# Nanobody replacements against ribosomal protein bS6

The target is small ribosomal subunit protein bS6.

Target sequence: MSKYESVYIARQDFSTAQVEALNEKLNETLVGLGATVAKTEYWGLRSLTYRVKKNRKGHYTLFQIDADKDAIAEYERQMRFNEDVLRQMTVKVDAFEEEQSAILRNRDERGSRGPRRSGPRQ

Starting nanobody, numbered sequentially along the chain: QLQLVESGGGLVQAGGSMRLSCAASGTDFILAMGWHRQAPGKQRELVAKIAFGAAYYDDSVKGRFTISRDNTKNTVYLQMNSLKVEDTAVYYCAARVDLLNDETYWGQGTQVTVSS

In silico complex, binder last:
Amino acid sequence: MSKYESVYIARQDFSTAQVEALNEKLNETLVGLGATVAKTEYWGLRSLTYRVKKNRKGHYTLFQIDADKDAIAEYERQMRFNEDVLRQMTVKVDAFEEEQSAILRNRDERGSRGPRRSGPRQ
Amino acid sequence: QLQLVESGGGLVQAGGSMRLSCAASGTDFILAMGWHRQAPGKQRELVAKIAFGAAYYDDSVKGRFTISRDNTKNTVYLQMNSLKVEDTAVYYCAARVDLLNDETYWGQGTQVTVSS
């Protein structure tokens, strides 16, 4: 068993509810392959560098996965044939961060308070 | 247009510490960031990366180097402790913007020299 982070992009024309449903199906696929999904984190609808299948935006989602190598390989194979998935990338990592990803923290800080003060270095 | 600018390099004695910074501009979304290094006569090698949300380290630096990302400045850092002469290299910041473009964007590099 190793630790992986997987990011995928869903079609622009999905609603948030449709993305949630897709994420549930992908979670079930991973569990069925013997994996554990430690975190699912929706990153929102974001602009793409260029158009993919007439999409200029896509819904990004992060999974943090505990799995063996064979389960990841099969998951990636299934993702390549999923019509609702524009792109996917899975990479091996040493440890998961339990805190919210930096991409979401930046969004939250713009909306909540006055100027951010410098903190201790992480 | 993405631009990466490293800073913080220089001369340090073995056993010392140094912090490298890499500021990114030209986009508000960067999928992954990391540090590579190239010693004289060697190929450029991965040192550490923040892969989507989690860190990964080359075995040669585990326990001595820490990569981090400042969520307010679009900046990645490499804290280097217990430096060895073997860590002497040009250190390059690297970034990947999204899943569509597999191009790695590189900074200009910053020299780190560890003297005995």
């Amino acid at each position: 068993m190793s630790k992986y982070e997987s990011v995928y992009i869903a079609r622009q024309d999905f609603s948030t509810a449709q993305v949630e449903a897709l994420n549930e199906k992908l979670n079930e696929t991973l569990v069925g392959l013997g994996a554990t999904v430690a975190k699912t984190e929706y990153w929102g609808l974001r602009s793409l560098t260029y158009r993919v299948k007439k999409n200029r935006k896509g819904h990004y989602t992060l999974f943090q996965i505990d799995a063996d190598k064979d389960a990841i390989a099969e998951y990636e194979r299934q993702m390549r044939f999923n019509e609702d998935v524009l792109r996917q990338m899975t990479v091996k990592v040493d440890a998961f961060e339990e805190e919210q990803s930096a991409i979401l923290r930046n969004r939250d800080e713009r909306g909540s308070r006055g100027p951010r003060r410098s903190g201790p270095r992480q | 247009q993405l631009q990466l600018v490293e800073s913080g390099g220089g001369l340090v004695q073995a056993g010392g510490s140094m912090r490298l910074s890499c500021a990114a501009s030209g986009t508000d979304f960067i999928l992954a960031m990391g540090w590579h290094r190239q010693a004289p006569g060697k190929q450029r090698e991965l040192v550490a990366k923040i892969a989507f949300g989690a860190a990964y380290y080359d075995d040669s630096v585990k326990g001595r180097f820490t990569i981090s990302r400042d969520n307010t400045k679009n900046t990645v850092y490499l804290q280097m402790n217990s430096l060895k002469v073997e860590d002497t290299a040009v250190y390059y910041c690297a970034a990947r913007v999204d899943l569509l473009n597999d191009e790695t964007y590189w900074g200009q590099g910053t020299q780190v020299t560890v003297s005995s």

All structures and outcomes here are computed rather than measured, so every effect on binding is a prediction.

## CDR3 and the aromatic contacts

Trial 1. Which tag fits the binder's L100Y variant: better, worse or tie?

Prediction: Tie, so the starting design remains the parent sequence. In CDR3, leucine rests against target L48, Y50, V52 and R87, with a backbone hydrogen bond to Y50. Tyrosine keeps only V52 and R87, but new contacts from binder N71 and N101 may compensate.

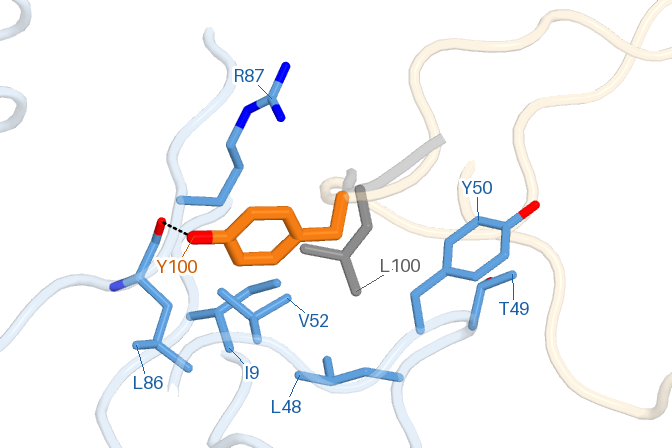
L100Y, with the old side chain in gray, the new in orange, and target residues including L48, Y50, V52 and R87 in blue. The close-ups each come from a single predicted structure, whose polar contacts are dashed; some don't hold up in repeat predictions, and the text doesn't count them.

Trial 2. F29I+Y56F: keep or toss?

Prediction: Toss; modelled binding worsens. Binder F29 in CDR1 lies against target R46, Y60 and I103, while Y56 in CDR2 meets target V93. The variant cannot be placed reliably, and neither replacement can be blamed alone.

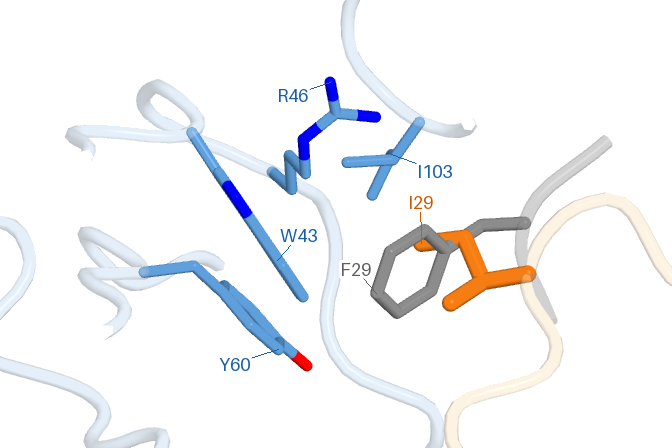
F29I beside target W43, R46, Y60 and I103.

Trial 3. How does F52V rate as a change to the binder?

Prediction: Harmful, most likely. The CDR2 phenylalanine covers E5, V7, M89 and V91 on the target's strands. Valine branches close to the backbone and may suit this loop poorly, though there is no dependable structure to check.

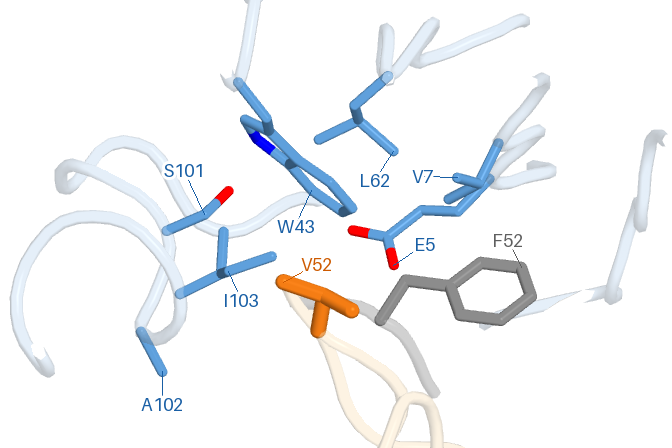
F52V near target E5, V7, W43 and L62.

## CDR2 and the hydrophobic pair in CDR3

Trial 4. Is A55T+L100I worth pursuing?

Prediction: Yes, it is expected to bind better and becomes the parent sequence. Isoleucine keeps leucine's packing partners and adds target I9, although the bond to target Y50 is absent from this model. Binder L99 gains a backbone hydrogen bond to target Y60. Binder position 55 shifts from grazing target V93, D94 and A95 to grazing E97. Isoleucine may fit its largely hydrophobic patch better, but either replacement could be responsible.

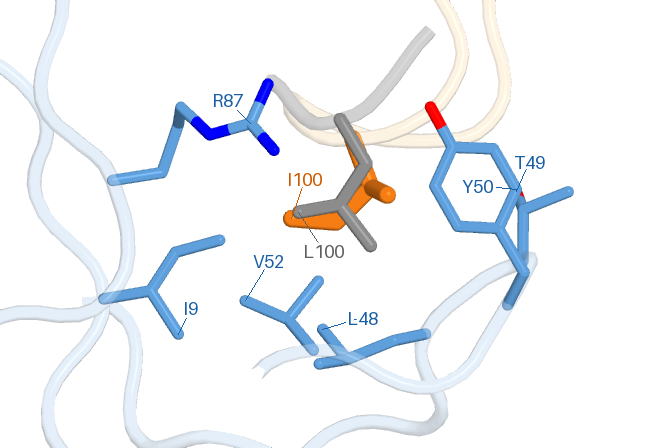
L100I among target I9, L48, Y50, V52 and R87.

Trial 5. Is I100Y better, worse or a tie?

Prediction: Worse, by a wide margin. Isoleucine nestles among target I9, L48, Y50, V52 and R87, whereas the tyrosine variant has no reliable placement. Tyrosine ties with leucine in trial 1, so a residue's standing depends on the parent sequence it is compared with.

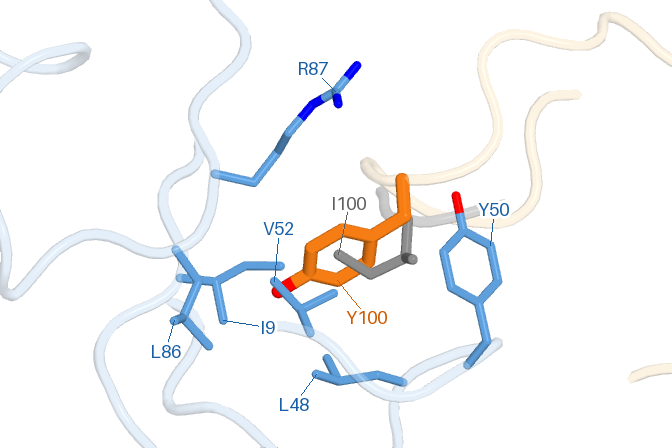
I100Y with target I9, L48, Y50, V52 and R87.

Trial 6. Should L99I be kept or tossed?

Prediction: Toss it; computed binding weakens. Leucine contacts target V7, I9, Y60, R87, Q88 and M89. Isoleucine picks up target Y8 but loses both the packing and the backbone hydrogen bond with Y60, suggesting that shape matters here as well as hydrophobicity.

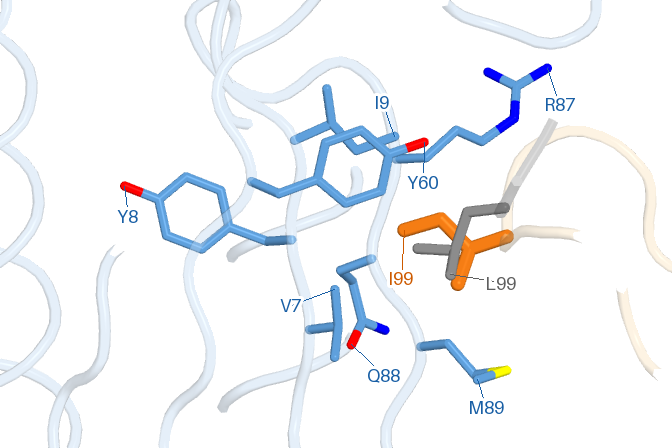
L99I against target V7, Y8, I9, Y60 and M89.

## CDR1 and the contacts around target T49

Trial 7. What rating does L31F earn?

Prediction: Very harmful, most likely. This CDR1 leucine leans on target W43. A rigid phenyl ring may be too bulky for the space, but the variant's model is too uncertain to show a clash.

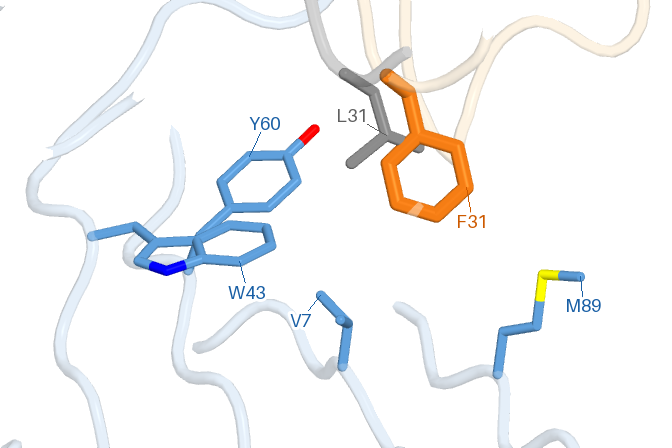
L31F near target V7, W43, Y60 and M89.

Trial 8. Does D98S merit pursuing?

Prediction: No, it is expected to bind far worse. The CDR3 aspartate hydrogen-bonds to both the backbone and the side chain of target T49. Serine, shorter and uncharged, probably cannot reproduce that arrangement, and no trustworthy complex emerges.

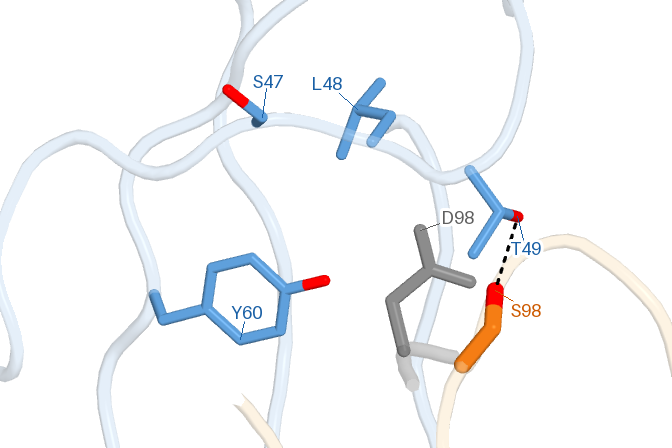
D98S beside target S47, L48, T49 and Y60.

Trial 9. Better, worse or tie: where does F29Y+I100L fall?

Prediction: Much worse. The pair adds a hydroxyl to the ring facing target R46, Y60 and I103, and restores leucine beside target I9 and V52. The binder's position becomes uncertain, and the two effects cannot be separated.

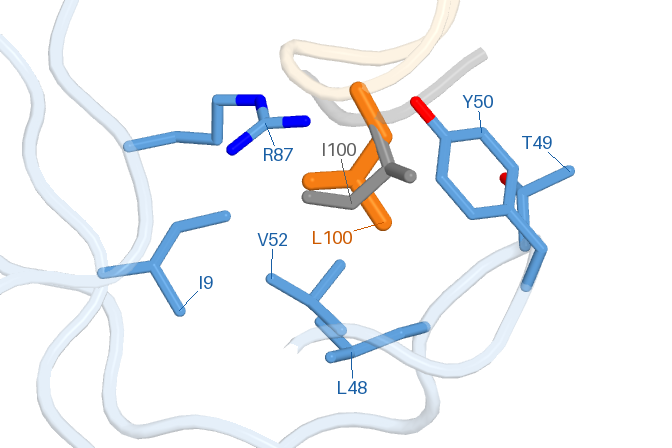
I100L among target I9, L48, Y50, V52 and R87.

Trial 10. F29L+A54R: keep or toss?

Prediction: Toss; modelled binding falls sharply. Leucine removes the aromatic ring next to target R46 and Y60, while arginine adds bulk where alanine only brushes target E5 and E97. Those acidic neighbours might seem to invite arginine, but no credible complex shows such a pairing. Either replacement could cause the loss.

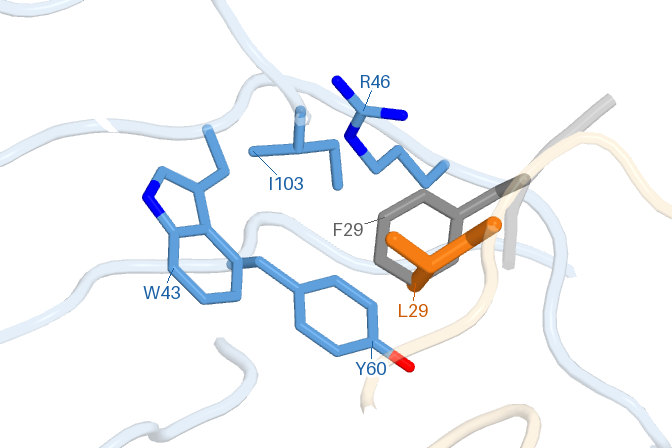
F29L with target W43, R46, Y60 and I103.

Trial 11. How does F29W+N101Q rate?

Prediction: Probably harmful. Tryptophan keeps target R46 and Y60 but loses I103, while glutamine retains asparagine's contacts with target T49 and Y50. Binder L99 also parts from target R87. The larger ring may shift the fit, although this trial does not isolate it.

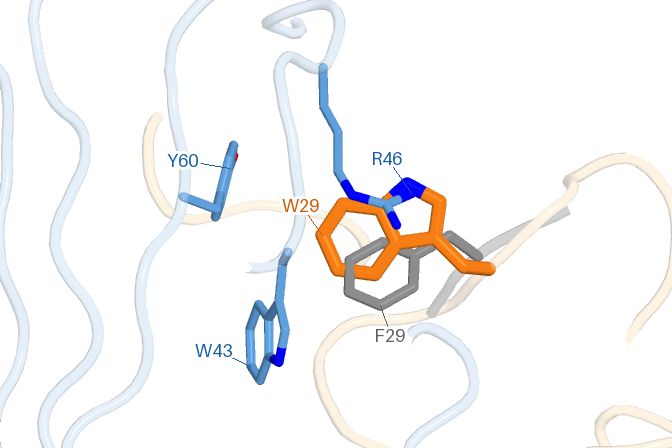
F29W near target W43, R46 and Y60, with the old binder laid onto the new pose.

## CDR2 along the target's strands

Trial 12. Is F52I worth taking further?

Prediction: No, its computed binding is worse. Isoleucine holds target E5 and V7 but no longer reaches M89 or V91, and binder L99 loses its bond to target Y60. Like valine, it may crowd the backbone without offering the ring's reach.

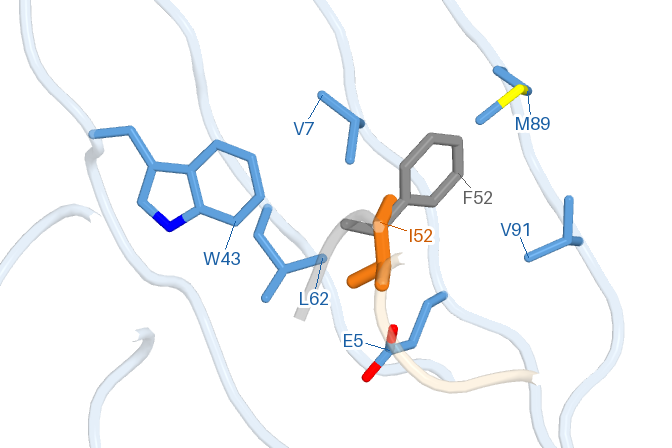
F52I facing target E5, V7, M89 and V91.

Trial 13. Which tag suits A54G: better, worse or tie?

Prediction: Better, and it joins the parent sequence. Alanine only skims target E5 and E97, whereas glycine makes a backbone hydrogen bond to E5. The backbone of binder F52 also bonds to target E5, and that of binder T55 pairs with target A95. Removing the methyl group may let CDR2 settle closer, outweighing the lost contact with target R46 and bond to target Y60.

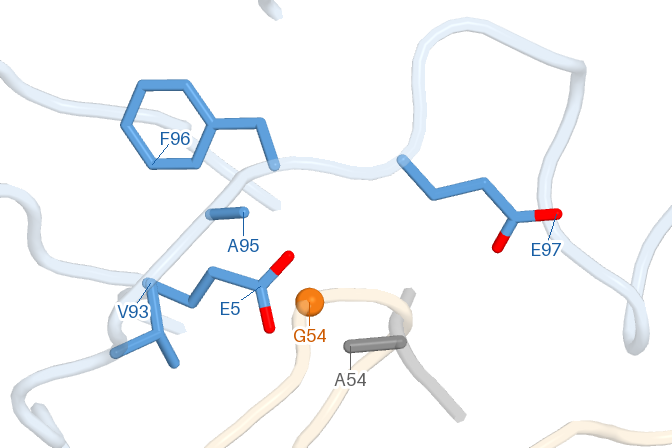
A54G beside target E5, A95 and E97.

Trial 14. Keep or toss F52Y+G53I?

Prediction: Either; modelled binding is about the same, and the parent sequence stays. Tyrosine preserves most of the ring's contacts, trading packing on target M89 for a hydrogen bond to its backbone. Isoleucine keeps glycine's backbone bond to target E5 and adds contacts with L62, E97 and S101. These extra contacts bring no clear gain.

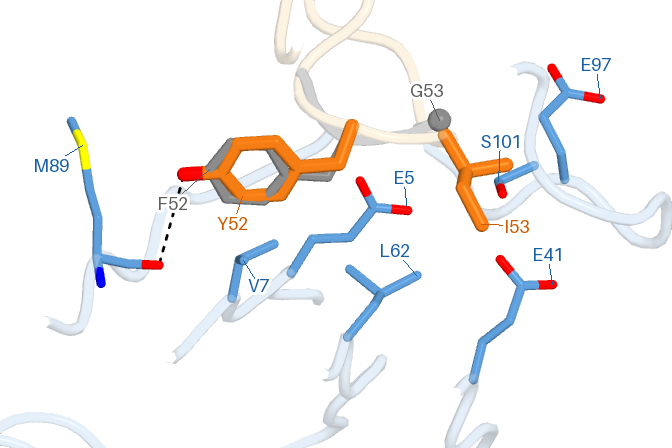
F52Y+G53I with target E5, V7, L62, M89, E97 and S101.

Trial 15. How should F52N be rated?

Prediction: Most likely very harmful. In this parent sequence the ring spans target E5, S6, V7, W43, L62, M89 and V91. A polar amide probably suits that mostly hydrophobic surface poorly, and the variant finds no convincing placement.

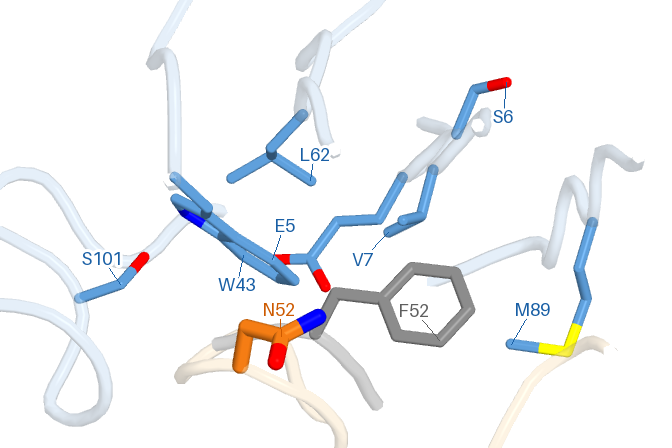
F52N near target E5, V7, W43, L62 and M89.

Trial 16. Is F52G worth pursuing?

Prediction: Yes, it is expected to bind better and becomes the parent sequence. The ring's packing disappears, but the backbone now hydrogen-bonds to target K39 and Q64 as well as E5. Binder G53 swaps its bond to target E5 for backbone pairing with E97, and binder F29 and L31 reach target R46 and V7, respectively. Having no side chain may permit a close approach that valine, isoleucine and asparagine obstruct.

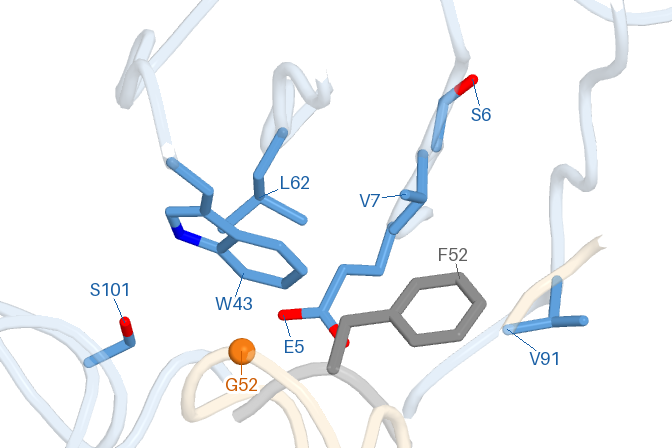
F52G beside target E5, V7, W43 and L62.

## Around target V7 and M89

Trial 17. Does L31I come out better, worse or tied?

Prediction: Tied, so the parent sequence keeps leucine. Both side chains touch target W43, and isoleucine exchanges target V7 for Y60, apparently an even trade of hydrophobic contact.

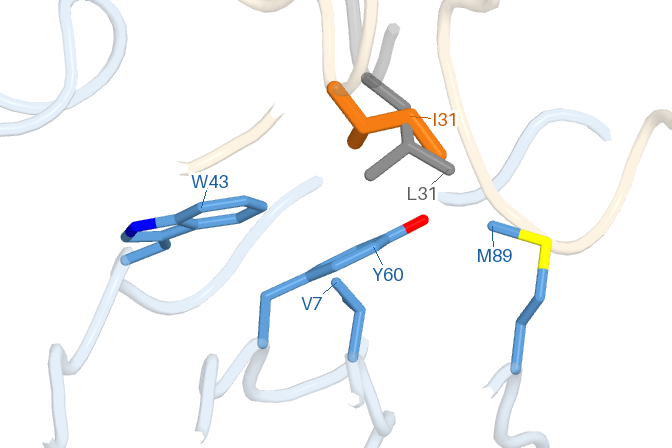
L31I among target V7, W43, Y60 and M89.

Trial 18. R96F: keep or toss?

Prediction: Toss; computed binding is far worse. The CDR3 arginine makes only glancing contact with target M89, and phenylalanine sits more fully against it. Elsewhere, binder G52 trades its bond to target K39 for one to S101, while binder T55 and L99 lose packing on target E97 and Y8, respectively. These modest shifts do not readily explain so large a loss.

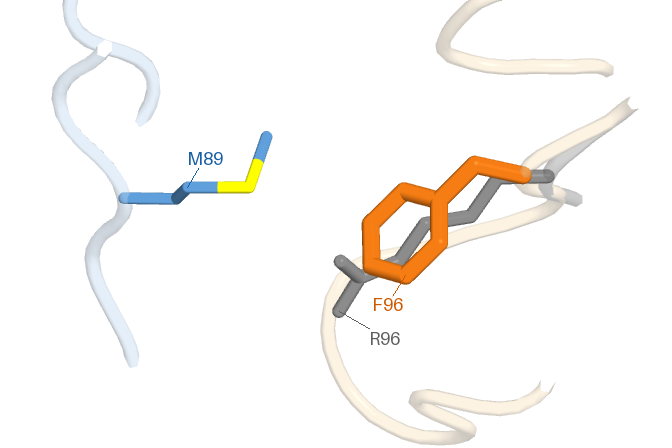
R96F next to target M89.

Trial 19. What rating fits G53S+L99Y?

Prediction: Very harmful, most likely. Binder G53 pairs with the backbone of target E97, and binder L99 fits among target residues including V7, I9, Y60 and M89. Serine may restrict CDR2, or tyrosine may overfill the leucine's site. Without a reliable structure or separate variants, the cause stays open.

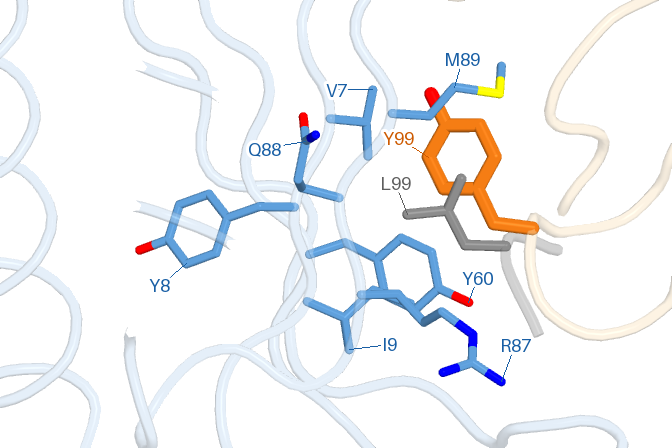
L99Y against target V7, I9, Y60, R87 and M89.

## What bS6 wants from a binder

The best design carries F52G+A54G+A55T+L100I. It is predicted to bind far better than the start, with moderate confidence in its modelled interface.

Final sequence: QLQLVESGGGLVQAGGSMRLSCAASGTDFILAMGWHRQAPGKQRELVAKIAGGGTYYDDSVKGRFTISRDNTKNTVYLQMNSLKVEDTAVYYCAARVDLINDETYWGQGTQVTVSS

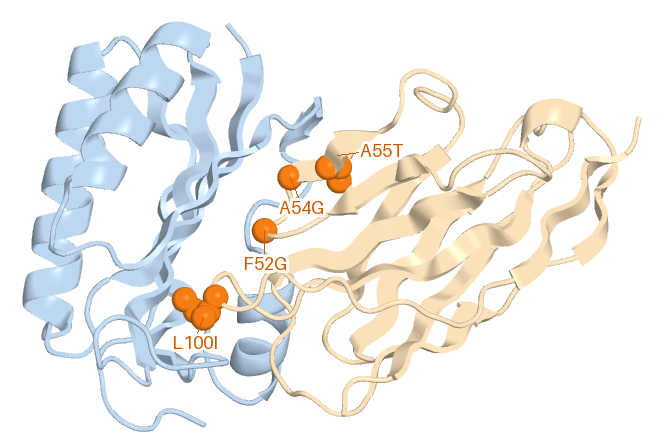
The final complex, with the target in pale blue, the binder in pale orange, and side chains that differ from the start as orange spheres.

In CDR3, the predictions favor aspartate at 98 to hydrogen-bond with target T49, leucine at 99 against target V7, I9, Y60 and M89, and isoleucine at 100 beside target L48, Y50 and V52. The gain with isoleucine is seen only together with A55T.

In CDR2, they favor glycines at 52 to 54, which appear to let the backbone reach target E5, K39, Q64 and E97. Binder T55 and Y57 extend the backbone bonding to target D94, which also forms a salt bridge with framework K62. At binder position 52, glycine fares best and an aromatic ring next, while valine, isoleucine and asparagine are disfavored.

In CDR1, they favor leucine or isoleucine at 31 against target W43. Phenylalanine at 29 also looks worth keeping, although every alternative there comes with a second replacement. The predictions argue against phenylalanine at binder positions 31 and 96, serine at 98, isoleucine at 99, and tyrosine in place of I100.